Edits to a minibinder against a bacterial replication terminator protein

Target sequence: MPRIQELPLNFANLATMDNGKVDKLLKFHLQRIATDLLARPGDDSSRKVTIEFSFKPIMGSEGECEGVKAEIEAKSKIPVYRTKTYEMRVVNNGMLFNQDFPDAIDQPSLLPSEDEETEDHAN

Starting binder sequence: SLNIIDVILEALSFLLDLAPFLIKSFKITIEINPKKIKFSFRAIGAENDRLEEFTFEGPRGGDDDDVDAEAFRRSLRERVEELLRRLRRRR

Co-folded model of the target and the binder:
Amino acid sequence: MPRIQELPLNFANLATMDNGKVDKLLKFHLQRIATDLLARPGDDSSRKVTIEFSFKPIMGSEGECEGVKAEIEAKSKIPVYRTKTYEMRVVNNGMLFNQDFPDAIDQPSLLPSEDEETEDHAN
Amino acid sequence: SLNIIDVILEALSFLLDLAPFLIKSFKITIEINPKKIKFSFRAIGAENDRLEEFTFEGPRGGDDDDVDAEAFRRSLRERVEELLRRLRRRR
Repeated sequence: MPRIQELPLNFANLATMDNGKVDKLLKFHLQRIATDLLARPGDDSSRKVTIEFSFKPIMGSEGECEGVKAEIEAKSKIPVYRTKTYEMRVVNNGMLFNQDFPDAIDQPSLLPSEDEETEDHAN
Repeated sequence: SLNIIDVILEALSFLLDLAPFLIKSFKITIEINPKKIKFSFRAIGAENDRLEEFTFEGPRGGDDDDVDAEAFRRSLRERVEELLRRLRRRR
């Protein structure tokens, strides 16, 4: 009768668990963080990796706890890549912005005059 | 110096060797910025759902150039054993 080979869950065997997928999952997230640290060295905000191990009991046929169902989850967060902030006017069903002057409220001649012109698509 | 993956595996190895049936969930959060690395460990007990948490800051160029891997392992074991004592208090 062949027996299922058992491996202890430890340092040496985590790397081969799930045909190496656990190792790849952990390395993917850590590499994502490392890549961003190198790409944005001036951004000193924190990058995060969260790894969660869940252990749920497996009950035997007579109600004994015979083992655990284990799952491993990983996720990561890097700082958001953001555009410049644009101040936009809301008109009818749209928003208007000036590509060259993101602070449109302070831009010359973009604000309506006393005549309340809806222009200017300016140009 | 101590590799981040090695830290994760050491923490997991200690927890699983000591009491895998006492823990429903074990979460490791690693926060990294250019100067520091911080590990947060959270455990939820299987029988009482009690949340226990501890943190450890490792070096990324702090005042000490070397992080003593032995000191880290001792600190981790002590904290995990303390956690397990609290979780074994049944009710």

The site on the replication terminator protein combines a largely hydrophobic surface with a strand running from R47 to F55. The binder's first helix lies against target L9, F11, L14, K27, L30, I51, F53 and F55. Its first strand pairs with the target strand through backbone hydrogen bonds and ends near target I33, L37 and D44.

All structures and effects on binding are plausible estimates from computational prediction, not measurements. Each design adds edits to the best binder so far, called the parent, and is compared with it. Residues belong to the binder unless marked as the target's.

Design 1 introduces L9Y and S13G into the first helix, and predicted affinity rises. L9 packed against target F11 and L14. The tyrosine keeps both, extends to target A15 and L26, and hydrogen bonds to target D23. A ring with a polar tip plausibly suits this hydrophobic patch with an acidic rim. G13 only grazes target F11 and L14, where serine made no steady contact, and E10 now rests on target F11. The two contributions cannot be separated, and both edits pass into the new parent.

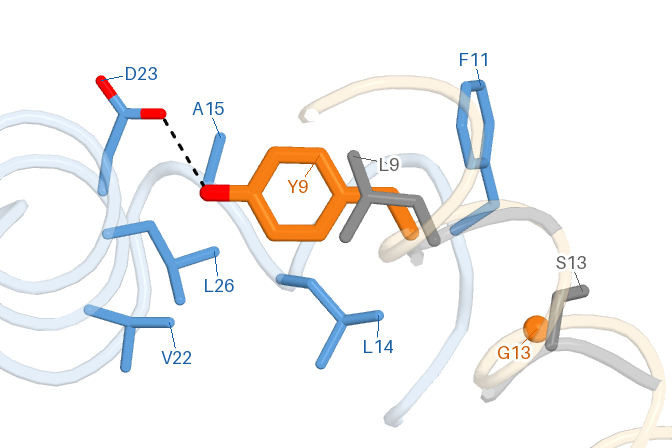
L9Y and S13G near target F11, L14, A15, D23 and L26, with old side chains in gray, new ones in orange and target residues in blue. Each close-up shows one of several predicted models, with close polar atoms joined by dashes; only those that persist from model to model count as bonds in the text.

Design 2 combines L12M in the helix with N33Y at the end of the strand. Predicted binding is reduced. Methionine meets target L14 and F53 just as leucine did, while Y33 turns a glancing contact with target S46 into packing. However, P34 leaves target L37, and the hydrogen bond from S25 to target E52 disappears. These losses, or the greater flexibility of methionine, may outweigh the gains.

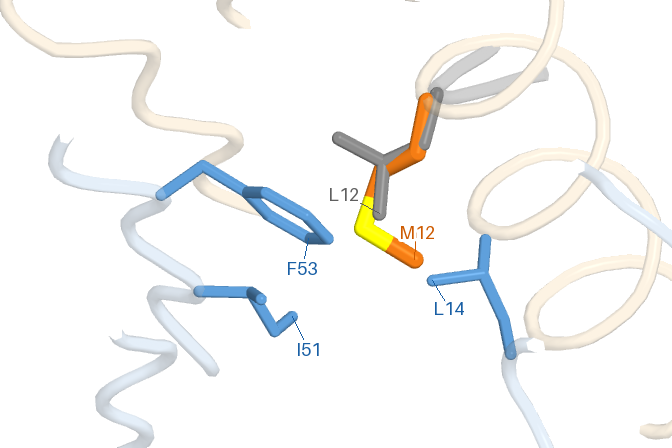
L12M beside target L14, I51 and F53.

With Y9K in the helix and I28F in the strand, design 3 falls in predicted affinity. Lysine forms a salt bridge with target D23 and still touches target F11, but gives up the tyrosine's packing on target L14, A15 and L26. F28 retains the backbone bond to target I51 without adding packing. A charge pair seems a poor substitute for the ring's broad coverage, although I28F may share the cost.

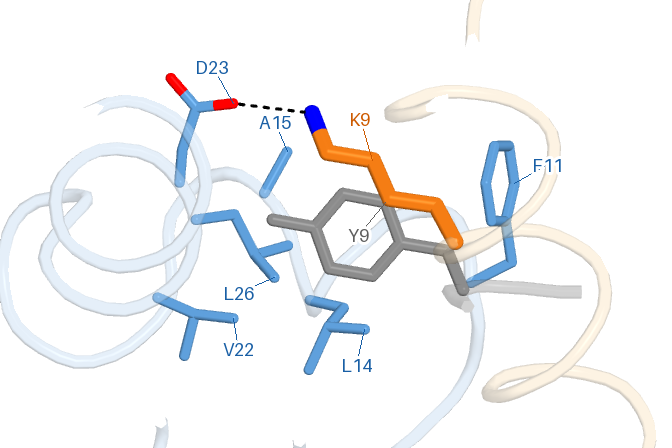
Y9K among target F11, L14, A15, D23 and L26.

Design 4 carries I5M in the helix and I23Y in the loop before the strand, and predicted binding is reduced. M5 adds target L26 to the isoleucine's contacts with target K27 and L30. Y23, like I23, only brushes target F55. S25 loses its bond to target E52, but the contacts otherwise offer little explanation.

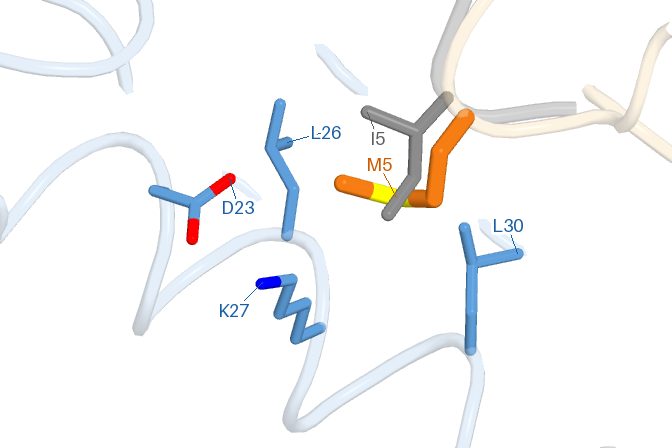
I5M next to target D23, L26, K27 and L30.

In design 5, L12F is paired with K24G at the start of the strand. Predicted affinity falls. Phenylalanine keeps the leucine's contacts with target L14 and F53 and also reaches target I51, and G24 preserves the backbone bond to target F55. Since no contact is lost, the cause is unclear. The ring might crowd the interface, or glycine might loosen the strand.

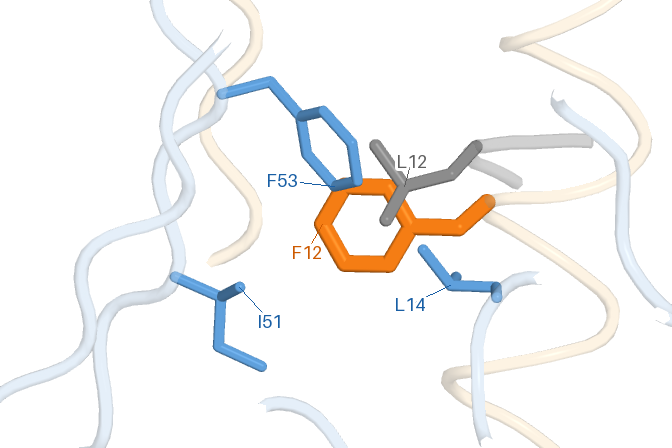
L12F against target L14, I51 and F53.

Design 6 makes two strand edits, K24A and I28L, which together lower predicted affinity. Their backbone bonds to target F55 and I51 survive, but the helix contacts shift. I4 loses target L30, E10 loses target F11 and L12 loses target F53, while I8, Y9 and F16's eventual neighbours rearrange little else of note.

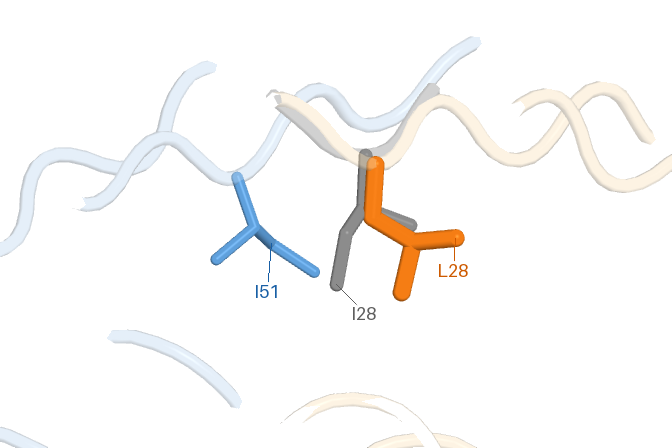
I28L beside target I51.

Design 7 contains E10P in the helix and F26W in the strand, and predicted affinity falls sharply. Tryptophan keeps the backbone bond to target F53 and adds packing on target F53 and F55, but L12 loses target F53. P10 scarcely meets target F11, on which the glutamate rested. Proline lacks the amide hydrogen needed within a helix and probably distorts this one, though the bulky tryptophan could also contribute.

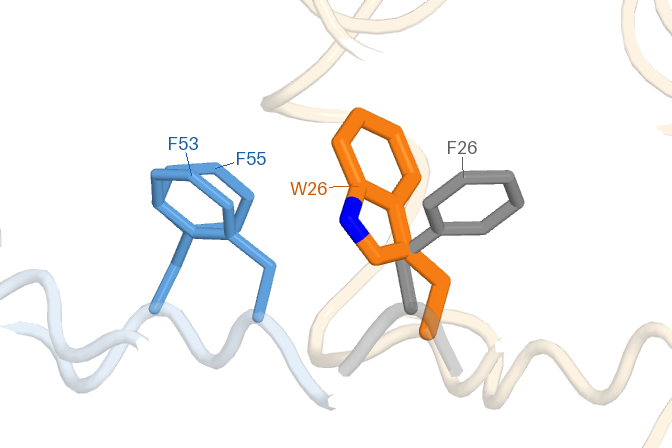
F26W alongside target F53 and F55.

Design 8 joins K24A to N33Q. Predicted binding is reduced. A24 holds the backbone bond to target F55, and glutamine packs and hydrogen bonds with target S46, which asparagine only skimmed. Meanwhile, S25 loses its bond to target E52. Every replacement of K24 so far accompanies a decline, but always with a second edit, so a role for its side chain remains tentative.

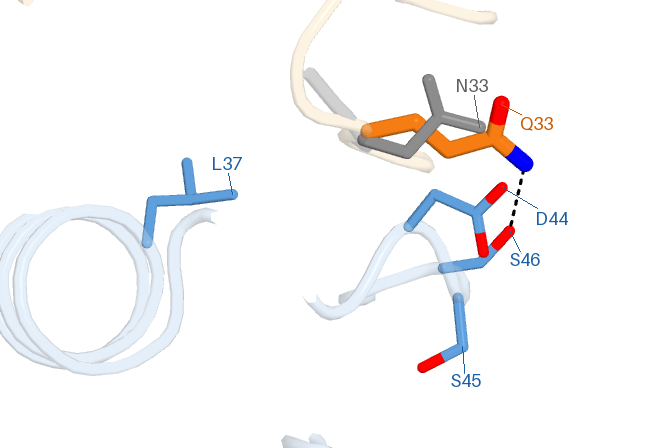
N33Q near target L37, D44, S45 and S46.

For design 9, with I23A and I32V, predicted affinity drops. Position 23 remains marginal to target F55. Near the strand's end, V32 keeps the backbone bond to target R47 but packs on target L37 instead of target I33. Farther away, Y9 loses target L14 and A15, and I5 loses target K27, suggesting that the helix sits differently.

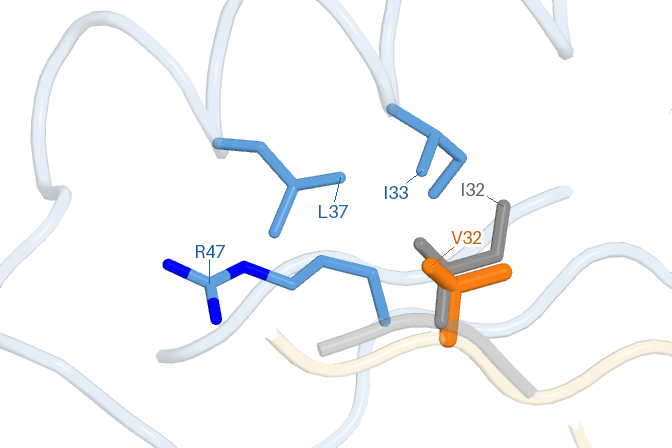
I32V with target I33, L37 and R47.

Design 10 changes the helix with L12Q and G13A, and predicted binding is greatly reduced. Neither new residue makes steady contact, so the leucine's packing on target L14 and F53 is gone. I5, Y9 and E10 also lose contacts. A polar amide is probably ill suited to this hydrophobic surface, and the added methyl at position 13 may hinder the helix's approach.

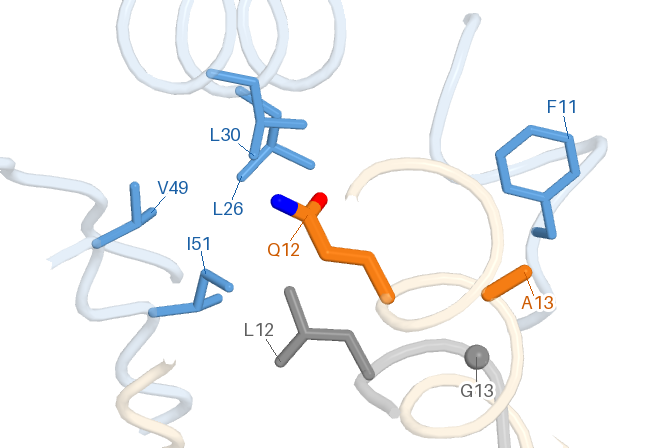
L12Q and G13A, with the old binder laid onto the new pose, near target F11, L26, L30, V49 and I51.

Design 11 brings together D6I in the helix and N33Y. Predicted affinity falls. Isoleucine, like aspartate, makes only passing contact with target F11, so its hydrophobic surface finds little use. Y33 again packs on target S46 while P34 loses target L37. That exchange may be unfavorable even though Y9, L12 and L16 each gain packing.

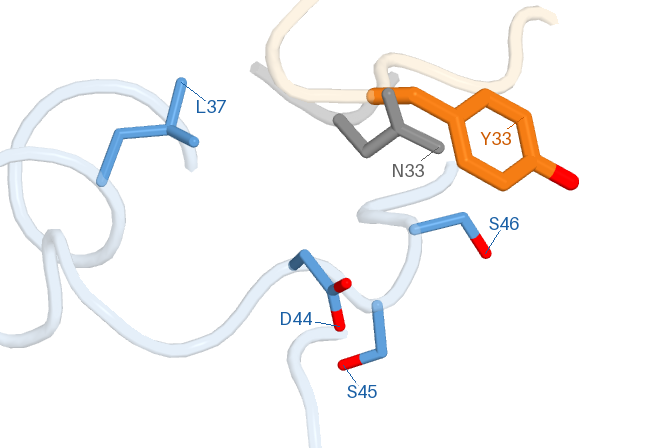
N33Y beside target L37, D44, S45 and S46.

The edits in design 12 are L12K and I32S, and they reduce predicted binding. Lysine abandons target L14 and F53 and merely grazes target F11. Serine keeps the backbone bond to target R47 but loses target I33. I4 and Y9 also shed packing, while N33 and P34 gain contacts with target D44 and P41, respectively. These loop contacts apparently cannot make up for two hydrophobic side chains becoming polar.

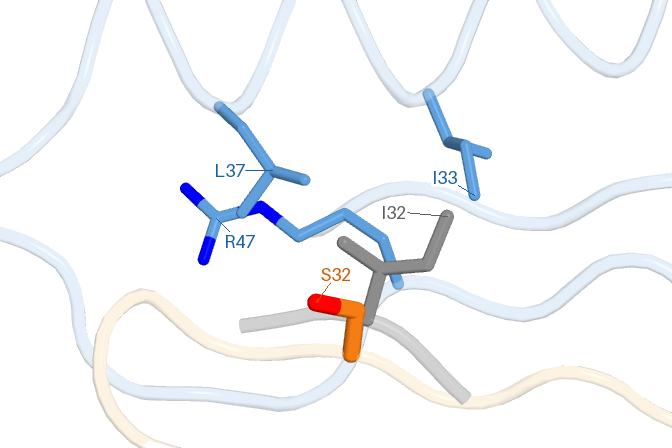
I32S near target I33, L37 and R47.

Design 13 couples I28A with N33Y, giving a large fall in predicted affinity. A28 still bonds to the backbone of target I51, and Y33 packs on target S45 and S46. P34 loses target L37, and S25 loses target E52. The other N33Y designs decline less, which points toward I28A without isolating it. Isoleucine favors strand geometry more than alanine, leucine or phenylalanine does, so it may support the pairing from within the binder.

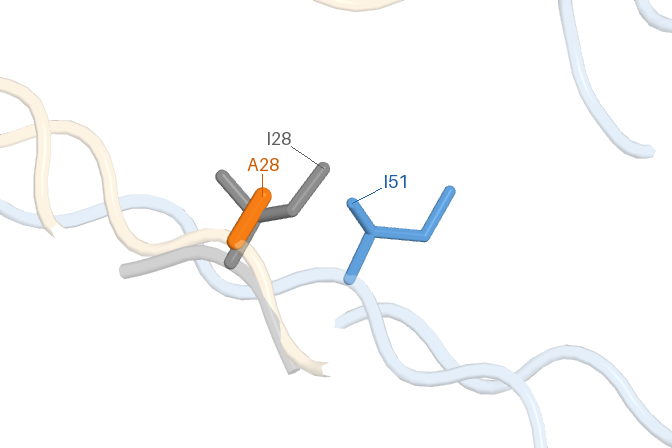
I28A opposite target I51.

In design 14, E10L and the loop edit P20A lower predicted affinity. Despite being hydrophobic, leucine makes less contact with target F11 than glutamate did. Neither residue at position 20 steadily touches the target. The weaker packing could matter, as could the loss of proline's rigidity in the loop.

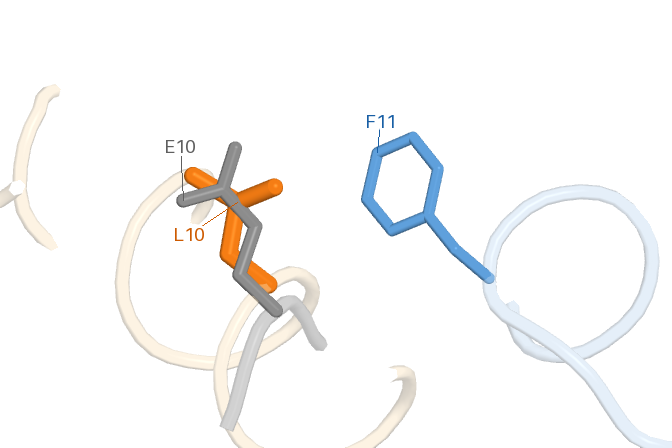
E10L next to target F11.

Design 15 tests Y9T with I32F. Predicted binding is strongly reduced. Threonine retains only target F11, losing target L14, A15 and L26 and the hydrogen bond to target D23. F32 expands the isoleucine's packing from target I33 to target L30, L37 and R47 as well, but E10, S25 and P34 lose contacts. As with Y9K, removal of the tyrosine ring is a likely cause, so the merit of F32 alone is unresolved.

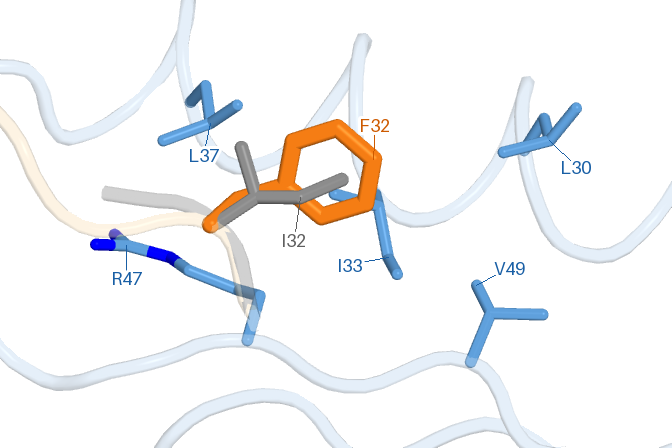
I32F among target L30, I33, L37, R47 and V49.

Design 16 places L16F in the helix and D65L in a loop, and predicted binding is improved. L16 packed on target L9 and F55. Phenylalanine keeps these and adds target L14 and F53, plausibly filling the space beside the two target rings more completely. Y9 gains packing on target D23, while E31 loses target K48. Position 65 makes no steady target contact before or after, making L16F the likelier source, although it is not tested alone. Both edits are kept.

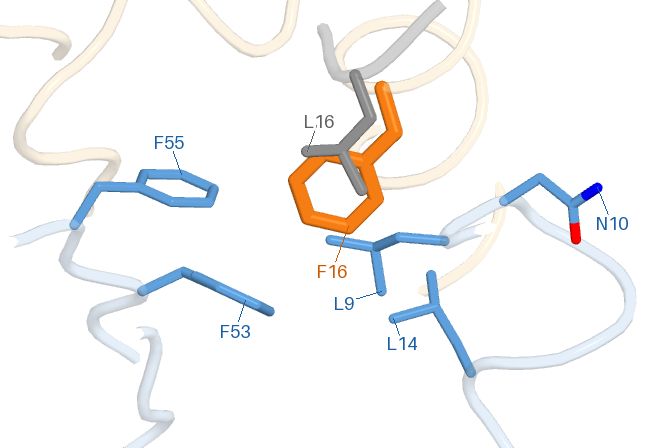
L16F with target L9, N10, L14, F53 and F55.

Design 16 is the best overall, carrying L9Y, S13G, L16F and D65L. Its interface is modelled with confidence, and its predicted affinity is far above that of the starting binder.

Final binder sequence: SLNIIDVIYEALGFLFDLAPFLIKSFKITIEINPKKIKFSFRAIGAENDRLEEFTFEGPRGGDDLDVDAEAFRRSLRERVEELLRRLRRRR

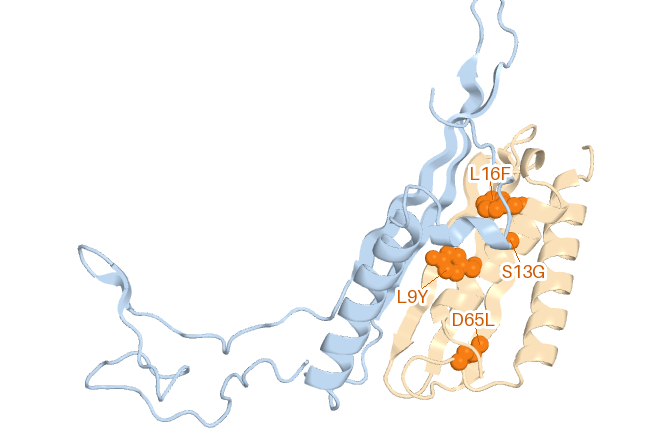
The final complex, with the target in pale blue, the binder in pale orange and side chains that differ from the start as orange spheres.

For this target, the predictions favor a hydrophobic helix face beside an intact paired strand. Position 9 is best served by tyrosine, which covers target F11, L14, A15 and L26 and bonds to target D23. Position 12 suits leucine against target L14 and F53, and position 16 suits an aromatic ring against target L9, L14, F53 and F55. I4, I5 and I8 extend this face over target K27, L30 and I51, while E10 and the small G13 lie by target F11. Along the strand, K24, F26, I28, I30 and I32 supply backbone bonds to target F55, F53, I51, V49 and R47. I32 and P34 add nonpolar packing on target I33 and L37.

Because the edits come in pairs, individual preferences remain inferences. The predictions disfavor lysine or threonine at position 9, polar or charged residues at 12, proline within the helix, and small replacements at 24, 28 and 32. Added bulk at 5, 12, 23, 26 or 33 brings no predicted benefit in the combinations tried, so an extra contact is not in itself a reason to keep an edit.